# Side-chain replacements in an antibody Fv against a muconolactone isomerase domain

The target is a bacterial muconolactone isomerase domain-containing protein: MLIHSVTYNSGKTAMQKFMIDILLQGLDHDTRMRLLPAEQAMVKTWEEDGSLLASYIKQDAAGIYMVLLAQDAQDADAKLSKLPYYPYMKIEITPLRVM

The starting Fv, numbered sequentially along each chain, is: VH: QLQLQESGPGLVKPSETLTLTCTVSGGSISSGVYMWVWIRQPPGKGLEWIGHIYTGEVTNYNPSLKSRVTVSVDTSKNQFSLKLNSVAATDTALYYCARMPLRPDDDYEVIWGQGTLVTVSS VL: QSALTQPASVSGSPGQSITISCTGTSSDIGDRNFVSWYQQHPGKAPELMIYKVSKRPSGVSDRFSGSKSGNTASLTISGLQAEDEADYYCSSFTGTGTLVFGGGTKLTVL

Structure prediction before any mutation:
């Protein structure tokens, strides 16, 4: 029965891994720096709760790759939407398998 | 079907604080990825963005109003609110709330409230 | 005053085409693809006509088209009809996080 574990858990026990490919576009530099502390603080909460498995800044610093735990792609997008930079992100979300 | 409805006083005295509330029905204020927006239109004049809030509690305000304005969300009541301090006659306007997607994806939809007239007068 | 500059008024005859301009900075328009156009009839809330510079929402006539060149966005209305007489506003969600509107353009259909 699919419901019984959800009633006791935060939702992480039904979680999947997603590769997140982010490119920042059209964000003013001074505005980017002003918002950076809030961006980092939100990412820190994902590090602390274990939902951020990996993150890598692209070589040109114009984007980031992340591996997130989420219930589905829609849940992954909802987590990303809490970031101040979200309106400036071009996002691709790809589900991952364990190899 | 999601709807927005502004509520608050129609008449406010100068120097007082205007508080307006936008109630969301037919959907959750926490659902999806939207910004929740306050816009006003003085009689016979153009649209003026006041401020907005989006998920993650990021707020942005019109620089001309920033010292006097606060936008907030109450998810338990499915509402978002505008607080404008120290009002003057020039704050007389039709006040709209609106929901706008955070990214301009396909099937982009903007939802407006009906608007509520606020008059600032002694 | 408005951050985006529009002409105060434009006019045209039924069947003609008109273009309304909207000029800002690179941060407002040039570098942004979050540019919209709204139509507002008297006594009514604004209605979205164009988003993402050139896209039409479902239900908006293909007589309405949008474009951008440099720091200027444009709304073109072809085949003018009497019901097109309204106020038109451009808007942008800018690179600085603001949502700006143009001052508005009154379209008169003669």
């Amino acid at each position: 029965m699919l419901i019984h574990s959800v009633t006791y858990n935060s939702g992480k026990t039904a979680m999947q891994k997603f590769m997140i490919d982010i490119l920042l576009q059209g964000l003013d530099h001074d505005t980017r720096m002003r918002l950076l502390p809030a961006e980092q603080a939100m990412v820190k909460t994902w590090e602390e709760d274990g939902s951020l498995l990996a993150s890598y800044i692209k070589q040109d610093a114009a984007g980031i790759y992340m591996v997130l735990l989420a219930q589905d792609a829609q849940d992954a997008d909802a987590k990303l939407s809490k970031l101040p930079y979200y309106p400036y992100m071009k996002i691709e979300i790809t589900p991952l398998r364990v190899m | 079907q999601l709807q927005l409805q502004e509520s608050g006083p129609g008449l406010v005295k100068p120097s007082e604080t205007l508080t307006l509330t936008c109630t969301v029905s037919g959907g959750s204020i926490s659902s999806g990825v939207y910004m929740w927006v306050w816009i006003r239109q003085p009689p016979g004049k153009g649209l003026e963005w006041i401020g907005h809030i989006y998920t993650g509690e990021v707020t942005n305000y019109n620089p001309s109003l920033k010292s006097r304005v606060t936008v907030s969300v109450d998810t338990s009541k499915n509402q978002f609110s505008l607080k404008l301090n120290s009002v003057a006659a020039t704050d007389t306007a039709l006040y709209y709330c609106a929901r706008m997607p955070l990214r301009p994806d396909d099937d982009y939809e903007v939802i407006w409230g009906q608007g509520t007239l606020v008059t600032v007068s002694s | 005053q408005s951050a985006l500059t529009q002409p105060a008024s434009v006019s045209g005859s039924p069947g003609q085409s008109i273009t309304i301009s909207c000029t800002g900075t690179s941060s407002d328009i040039g570098d942004r693809n979050f540019v919209s156009w709204y139509q507002q009839h008297p006594g009514k809330a604004p209605e979205l006509m164009i988003y993402k510079v050139s896209k039409r929402p479902s239900g908006v006539s293909d007589r309405f088209s949008g474009s951008k060149s440099g720091n200027t966005a444009s709304l073109t209305i072809s085949g003018l009809q009497a019901e097109d007489e309204a106020d038109y506003y451009c808007s942008s969600f800018t690179g600085t996080g603001t949502l700006v509107f143009g001052g508005g353009t009154k379209l008169t259909v003669l």

All structures and binding outcomes here are computed predictions, not measurements.

## Trial 1

Heavy-chain leucine 102 to aspartate is a large predicted loss for binding. The leucine, in CDR-H3, rests against the target's Tyr86, whereas the variant cannot be placed on the target reliably. A short, charged side chain is probably a poor partner for that ring, since it must shed water to lie there. The starting design stays.

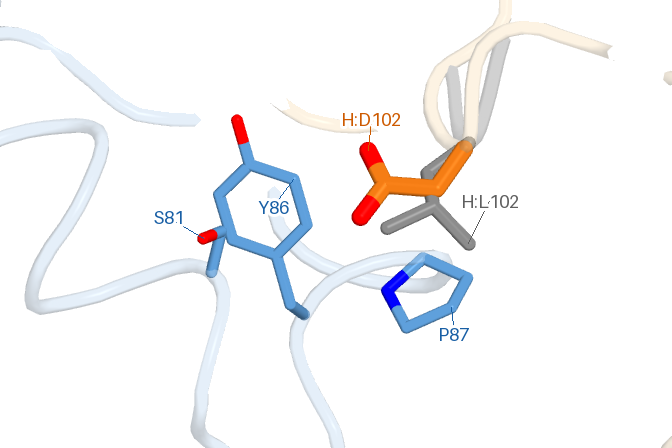
Heavy-chain leucine 102 to aspartate, laid onto the earlier pose, with the old side chain gray, the new one orange and target Ser81, Tyr86 and Pro87 blue. Here and below, any dashes link polar atoms that lie close in one sampled model; a bond that most other predictions lack is treated as absent in the text.

## Trial 2

One would expect the variant with light-chain arginine 32 to asparagine and phenylalanine 93 to histidine to bind far more weakly than the starting design. Arg32, in CDR-L1, hydrogen-bonds to the backbone of target Gly26 and leans on target Tyr88, while Phe93, in CDR-L3, covers target Pro87 and Tyr88. The variant has no dependable pose. Asparagine may lack the reach and histidine the hydrophobic surface, but their effects cannot be separated. Neither is kept.

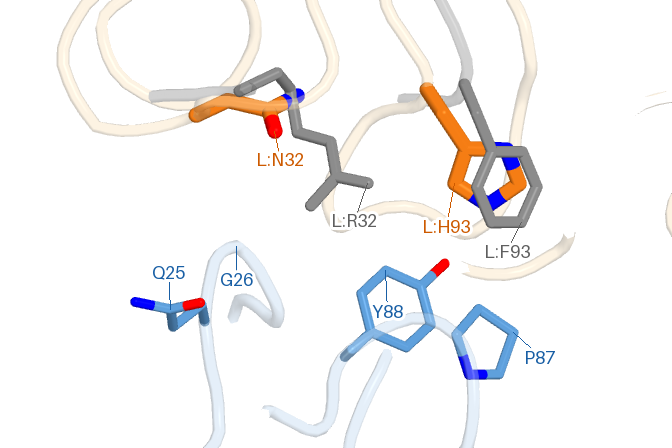
Light-chain arginine 32 to asparagine and phenylalanine 93 to histidine, with target Gly26, Pro87 and Tyr88.

## Trial 3

With heavy-chain leucine 102 to phenylalanine and arginine 103 to isoleucine in place, predicted binding falls steeply. Beside Leu102 in CDR-H3, Arg103 forms a salt bridge with target Asp77, hydrogen-bonds to target Tyr86 and the Met89 backbone, and lies along target Tyr86, Pro87 and Ile91. Isoleucine's side chain can make none of those polar bonds, and phenylalanine may crowd the leucine's place, though the modelled complex is too uncertain to tell. Both are dropped.

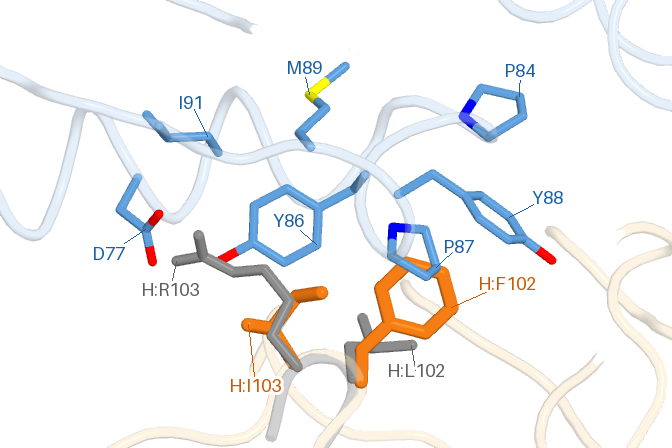
Heavy-chain leucine 102 to phenylalanine and arginine 103 to isoleucine, overlaid on the earlier pose near target Asp77, Tyr86 and Met89.

## Trial 4

If the binder takes light-chain phenylalanine 93 to tyrosine and threonine 94 to valine, its complex is predicted to form far less readily. Phe93 meets target Pro87 and Tyr88, and Thr94 hydrogen-bonds to that tyrosine through its backbone. Both replacements could in principle preserve these CDR-L3 contacts, so with no reliable pose the loss goes unexplained. The starting design remains the best design so far.

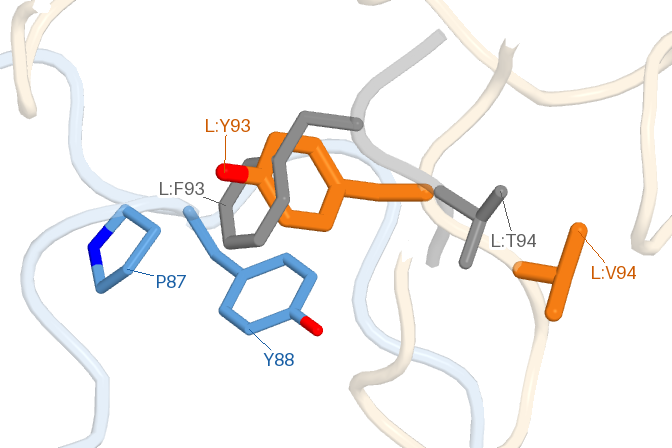
Light-chain phenylalanine 93 to tyrosine and threonine 94 to valine, with target Pro87 and Tyr88.

## Trial 5

Heavy-chain threonine 55 to serine, together with light-chain threonine 96 to serine, is a predicted gain for binding. In CDR-H2, Thr55 only grazes target Ser81 and Lys82, whereas serine hydrogen-bonds to the backbone of the first and rests against the second. In CDR-L3, position 96 exchanges its packing against target Asp28 for glancing contacts, and heavy-chain Val33 eases off target Ser81. Losing a methyl group may let heavy-chain 55 approach the target helix more closely, but neither replacement is tested alone. Both carry forward.

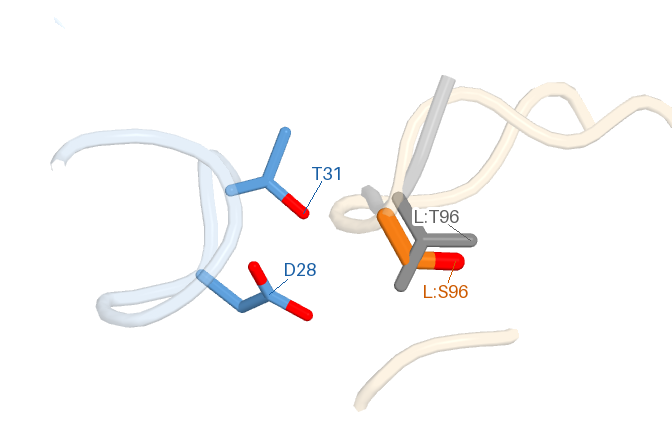
Light-chain threonine 96 to serine, with target Asp28 and Thr31.

## Trial 6

Light-chain glycine 95 to phenylalanine would be expected to leave binding far weaker than in the best design so far. This CDR-L3 glycine makes a backbone-to-backbone hydrogen bond with target Asp28, and the variant finds no convincing pose. Such a close approach probably leaves little room for a ring, or needs glycine's flexibility. Glycine stays.

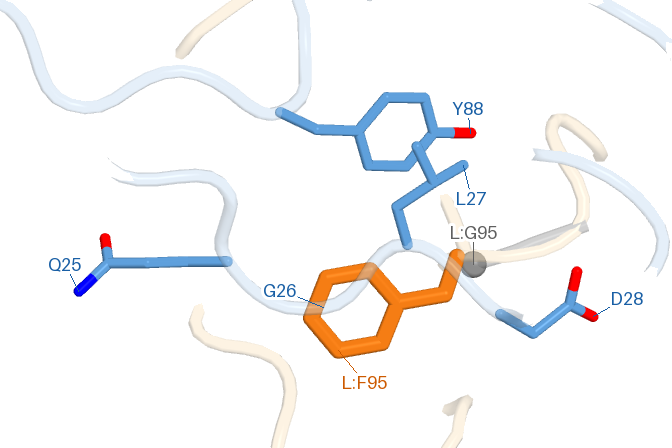
Light-chain glycine 95 to phenylalanine, superposed on the earlier pose near target Leu27, Asp28 and Tyr88.

## Trial 7

With heavy-chain valine 33 to asparagine and arginine 103 to isoleucine, computed binding drops sharply. Val33, in CDR-H1, only brushes the target, while Arg103 pairs with target Asp77, bonds to the Met89 backbone and covers Tyr86, Pro87 and Ile91. The variant's placement is uncertain. As in trial 3, losing the arginine is the natural suspect, but it is again not isolated. The pair is discarded.

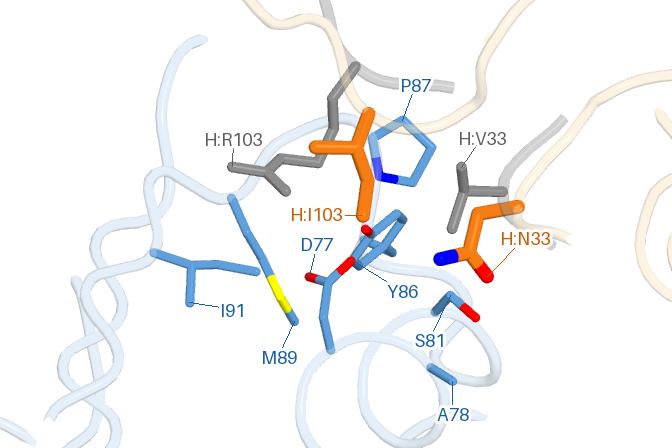
Heavy-chain valine 33 to asparagine and arginine 103 to isoleucine, laid onto the earlier pose near target Asp77, Ser81 and Tyr86.

## Trial 8

After light-chain arginine 32 to lysine, the complex is expected to form less readily. Arginine bonds to the backbone of target Gly26 and lies against target Tyr88; lysine merely skims that glycine. Heavy-chain Val33 regains its contact with target Ser81, which does not compensate. Since the charge is unchanged, the broad, flat guanidinium group is probably what matters. Arginine is retained.

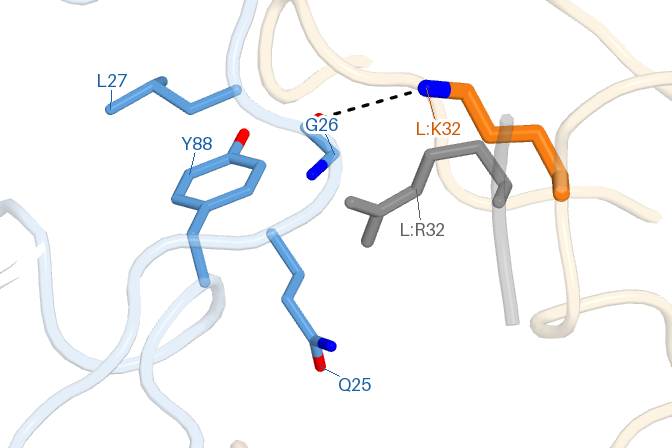
Light-chain arginine 32 to lysine, with target Gln25, Gly26 and Tyr88.

## Trial 9

Heavy-chain valine 33 to phenylalanine is a large gain for modelled binding. Where valine hardly reaches the surface, the ring settles against target Asp77, Ala78, Ser81 and Tyr86, and the residue's backbone hydrogen-bonds to that serine. Nearby, the backbone of heavy-chain Ser30 now bonds to target Lys82, and heavy-chain Ser55 to that lysine's backbone. The ring appears to fill space against the target's helices and steady the neighbouring loops. This becomes the best design so far.

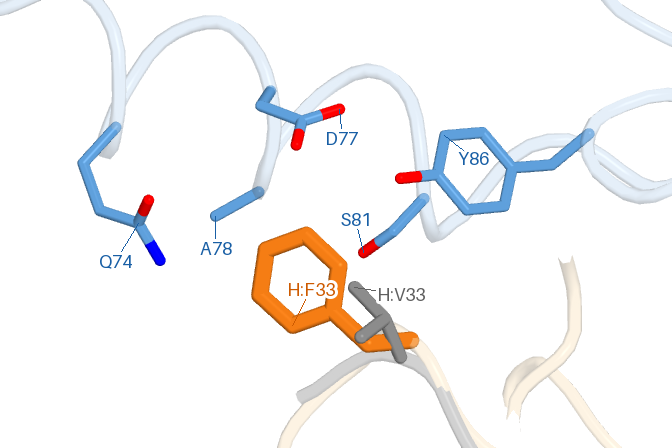
Heavy-chain valine 33 to phenylalanine, with target Asp77, Ala78, Ser81 and Tyr86.

## Trial 10

One would expect much weaker binding from heavy-chain phenylalanine 33 to valine combined with valine 58 to leucine. Val33 touches target Ser81 and Tyr86 but gives up the packing against Asp77 and Ala78, while Leu58, in CDR-H2, meets target Pro84 as valine does. Heavy-chain Ser30 and Ser55 lose their hydrogen bonds to target Lys82, and heavy-chain Asn60 its bond to target Arg34. Given trial 9, removing the ring likely explains much of this. Neither replacement is kept.

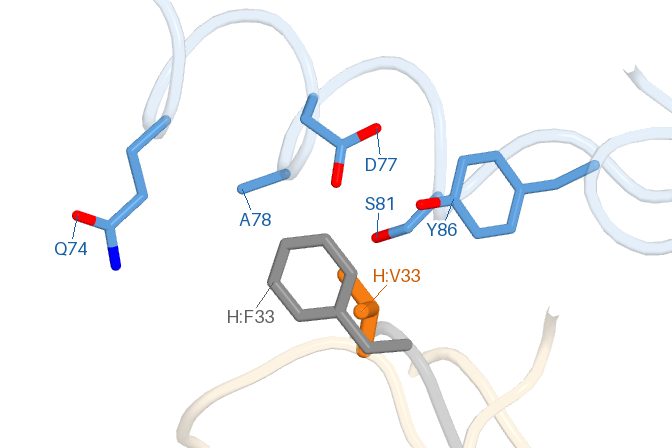
Heavy-chain phenylalanine 33 to valine, with target Asp77, Ala78, Ser81 and Tyr86.

## Trial 11

With heavy-chain glycine 32 to tyrosine and tyrosine 54 to methionine in place, predicted binding falls a long way. The new CDR-H1 tyrosine reaches target Ala78 and Lys82, where glycine offers little. In CDR-H2, however, methionine keeps only the contact with target Pro87, surrendering Tyr54's packing and hydrogen bond at target Pro84. The bonds from heavy-chain Ser30, Ser55 and Asn60 go as in trial 10. Added surface seems not to repay the disturbed network, and both replacements are set aside.

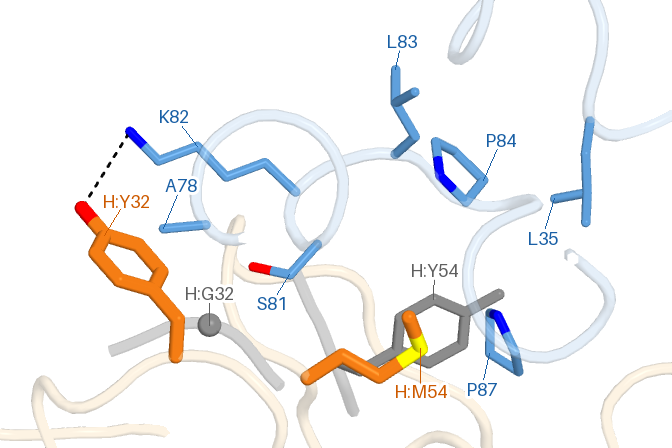
Heavy-chain glycine 32 to tyrosine and tyrosine 54 to methionine, with target Ala78, Lys82, Pro84 and Pro87.

## Trial 12

If heavy-chain leucine 102 changes to isoleucine, the complex is predicted to form much less readily. Both isomers contact target Tyr86 and Pro87, so the visible differences lie elsewhere. Heavy-chain Arg103 comes off target Pro87, and heavy-chain Ser30 and Ser55 lose their bonds to target Lys82, although the heavy-chain Gly32 backbone gains one to target Ser81. Branching next to the backbone may shift CDR-H3 enough to unsettle its neighbours. Leucine stays.

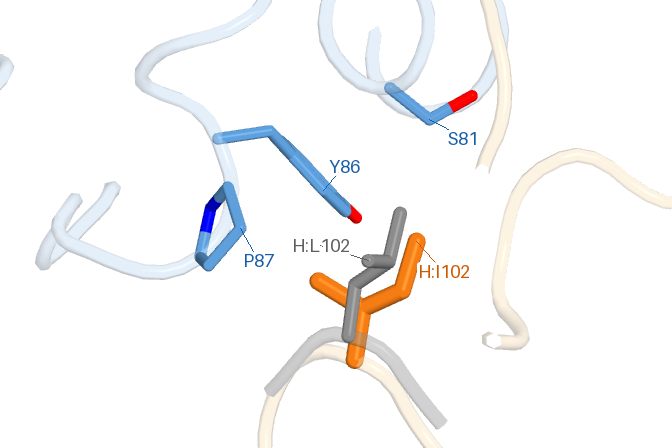
Heavy-chain leucine 102 to isoleucine, with target Ser81, Tyr86 and Pro87.

## Trial 13

Heavy-chain leucine 102 to arginine with light-chain glycine 97 to glutamate is a large computed loss for binding. The arginine hydrogen-bonds to the target backbone at Ser81, Leu83 and Pro84 and still touches Pro87, but leaves Tyr86. The glutamate, in CDR-L3, bonds to and packs against target Tyr88, previously the partner of glycine's backbone. It also forms a salt bridge with target Arg34, which gains a bond to the light-chain Ser96 backbone.

Meanwhile, heavy-chain Tyr54 loses its bond to target Pro84 and its packing against Pro87, and heavy-chain Val58 lifts off Pro84. The new polar contacts seem to come at the expense of CDR-H2's fit. Neither replacement carries forward.

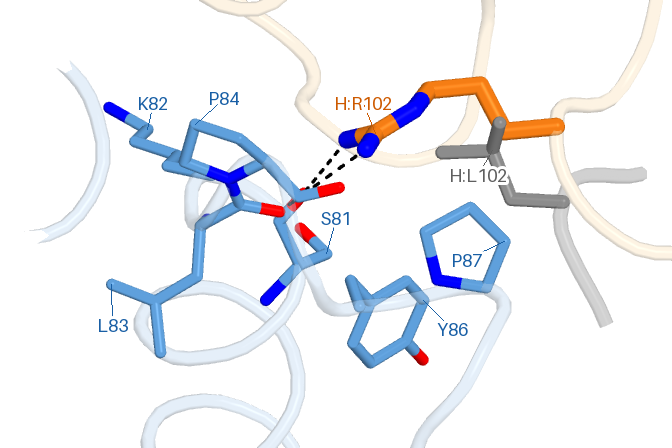
Heavy-chain leucine 102 to arginine, with target Ser81, Leu83, Pro84 and Pro87.

## Trial 14

The variant with heavy-chain arginine 103 to glycine and light-chain phenylalanine 93 to tyrosine is expected to bind far more weakly. Glycine removes the side chain that pairs with target Asp77 and spans Tyr86, Pro87 and Ile91, and it may loosen CDR-H3. Tyrosine at least keeps a ring for target Pro87 and Tyr88. That points toward the arginine's loss, though no trustworthy pose confirms it. Both are dropped.

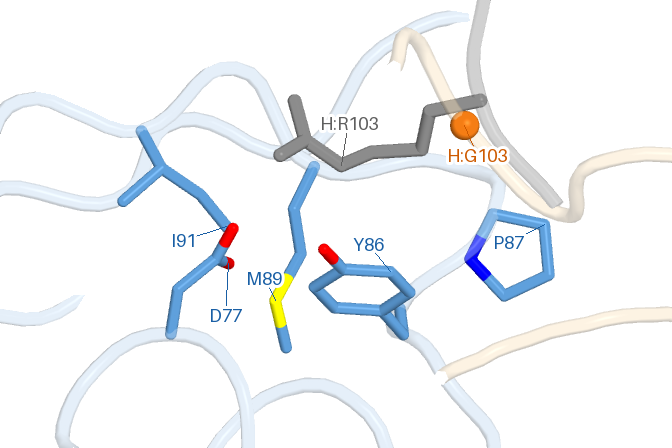
Heavy-chain arginine 103 to glycine, overlaid on the earlier pose near target Asp77, Tyr86, Pro87 and Ile91.

## Trial 15

With heavy-chain phenylalanine 33 to leucine and threonine 59 to tyrosine, modelled binding falls sharply. Of the ring's partners, leucine retains only target Tyr86. In CDR-H2, Thr59 just grazes target Arg34, and tyrosine finds no lasting contact. Heavy-chain Ser30 and Ser55 again lose their bonds to target Lys82, and heavy-chain Tyr54 its packing against target Pro84. Leucine probably cannot match the ring's breadth, although Tyr59 may contribute. The best design so far is unchanged.

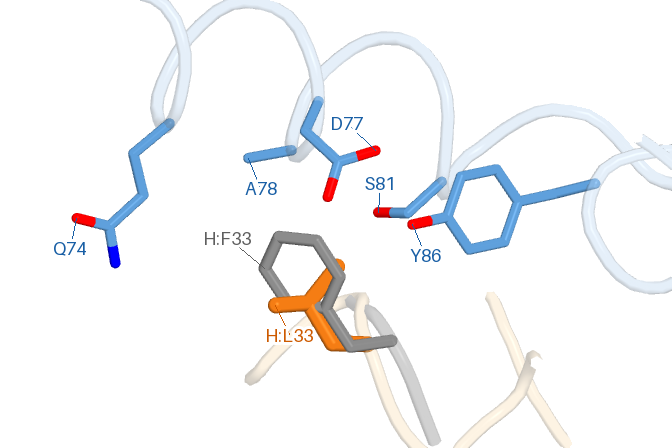
Heavy-chain phenylalanine 33 to leucine, with target Asp77, Ala78, Ser81 and Tyr86.

## Trial 16

If the binder takes light-chain asparagine 33 to aspartate and phenylalanine 93 to tyrosine, its complex is predicted to form more readily. The CDR-L1 asparagine has no stable partner, whereas aspartate makes a salt bridge with target Lys90. Tyr93 covers target Pro87 and Tyr88 as phenylalanine does. The charge pair is the plausible source of the gain, though it is not isolated. Tyrosine's acceptability here also suggests that trials 4 and 14 suffer from the accompanying replacement or the combination. Both replacements carry forward.

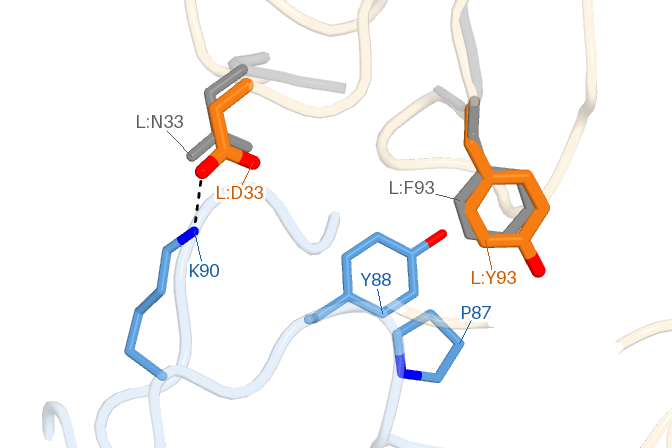
Light-chain asparagine 33 to aspartate and phenylalanine 93 to tyrosine, with target Pro87, Tyr88 and Lys90.

## Trial 17

Heavy-chain glycine 32 to aspartate with light-chain serine 96 to isoleucine is a predicted loss for binding. Aspartate adds contact with target Ala78 and a salt bridge to target Lys82, but the backbone of heavy-chain Ser30 releases that lysine, and that of heavy-chain Phe33 releases target Ser81. Isoleucine rests against target Asp28 in place of serine's backbone hydrogen bond, and light-chain Ser27 also loses its bond there. The salt bridge apparently does not offset these losses, and neither replacement is kept.

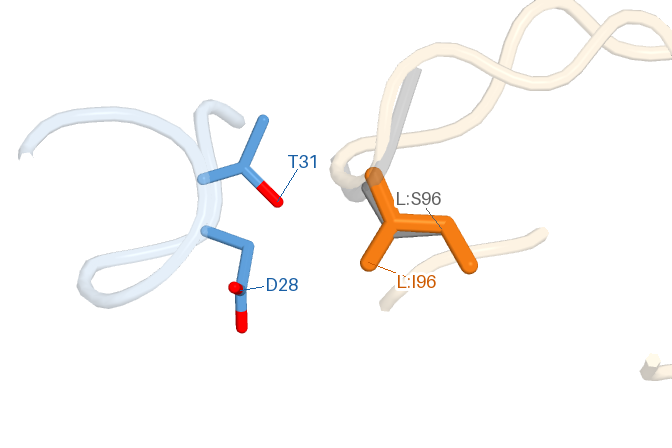
Light-chain serine 96 to isoleucine, with target Asp28 and Thr31.

## The resulting design

The best design overall comes from trial 16. It carries heavy-chain Phe33 and Ser55 and light-chain Asp33, Tyr93 and Ser96, and is predicted to bind far better than the start, with a confidently modelled interface.

Its sequence is: VH: QLQLQESGPGLVKPSETLTLTCTVSGGSISSGFYMWVWIRQPPGKGLEWIGHIYSGEVTNYNPSLKSRVTVSVDTSKNQFSLKLNSVAATDTALYYCARMPLRPDDDYEVIWGQGTLVTVSS VL: QSALTQPASVSGSPGQSITISCTGTSSDIGDRDFVSWYQQHPGKAPELMIYKVSKRPSGVSDRFSGSKSGNTASLTISGLQAEDEADYYCSSYTGSGTLVFGGGTKLTVL

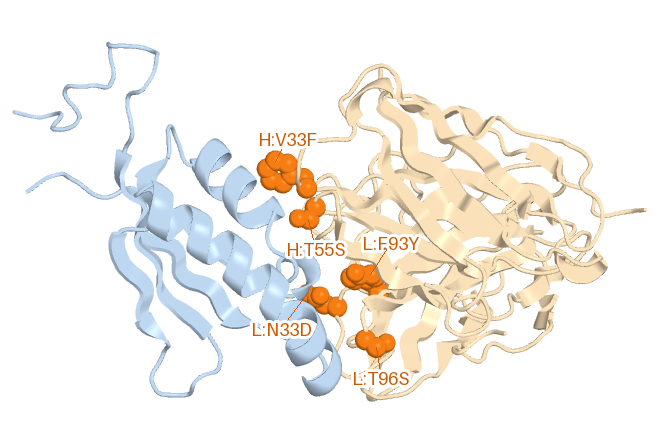
The whole final complex, with the target pale blue, the binder pale orange and side chains that differ from the start as orange spheres.

## What this target wants from a binder

The predictions favor close packing around target Pro84, Tyr86, Pro87 and Tyr88, edged by hydrogen bonds. On the heavy chain, that means a phenylalanine ring at 33, the clearest single gain, and leucine at 102, where even isoleucine fares poorly. Tyr54 and Val58 cover target Pro84, while small, polar Ser55 and the Ser30 backbone hold target Lys82. Heavy-chain 103 appears to need arginine: every variant lacking it does much worse, although each has a second replacement, and the final model shows its packing without the earlier salt bridge.

On the light chain, the predictions favor arginine over lysine at 32, an acid at 33 facing target Lys90, and phenylalanine or tyrosine at 93. Light-chain residues 94 to 97 grip target Asp28 and Tyr88 through their backbone, which seems best served by small residues, particularly glycine at 95.

They argue against bulk in that stretch, charge at heavy-chain 102 and smaller side chains at heavy-chain 33. They also disfavor new contacts, even salt bridges, that displace existing packing and hydrogen bonds in neighbouring loops.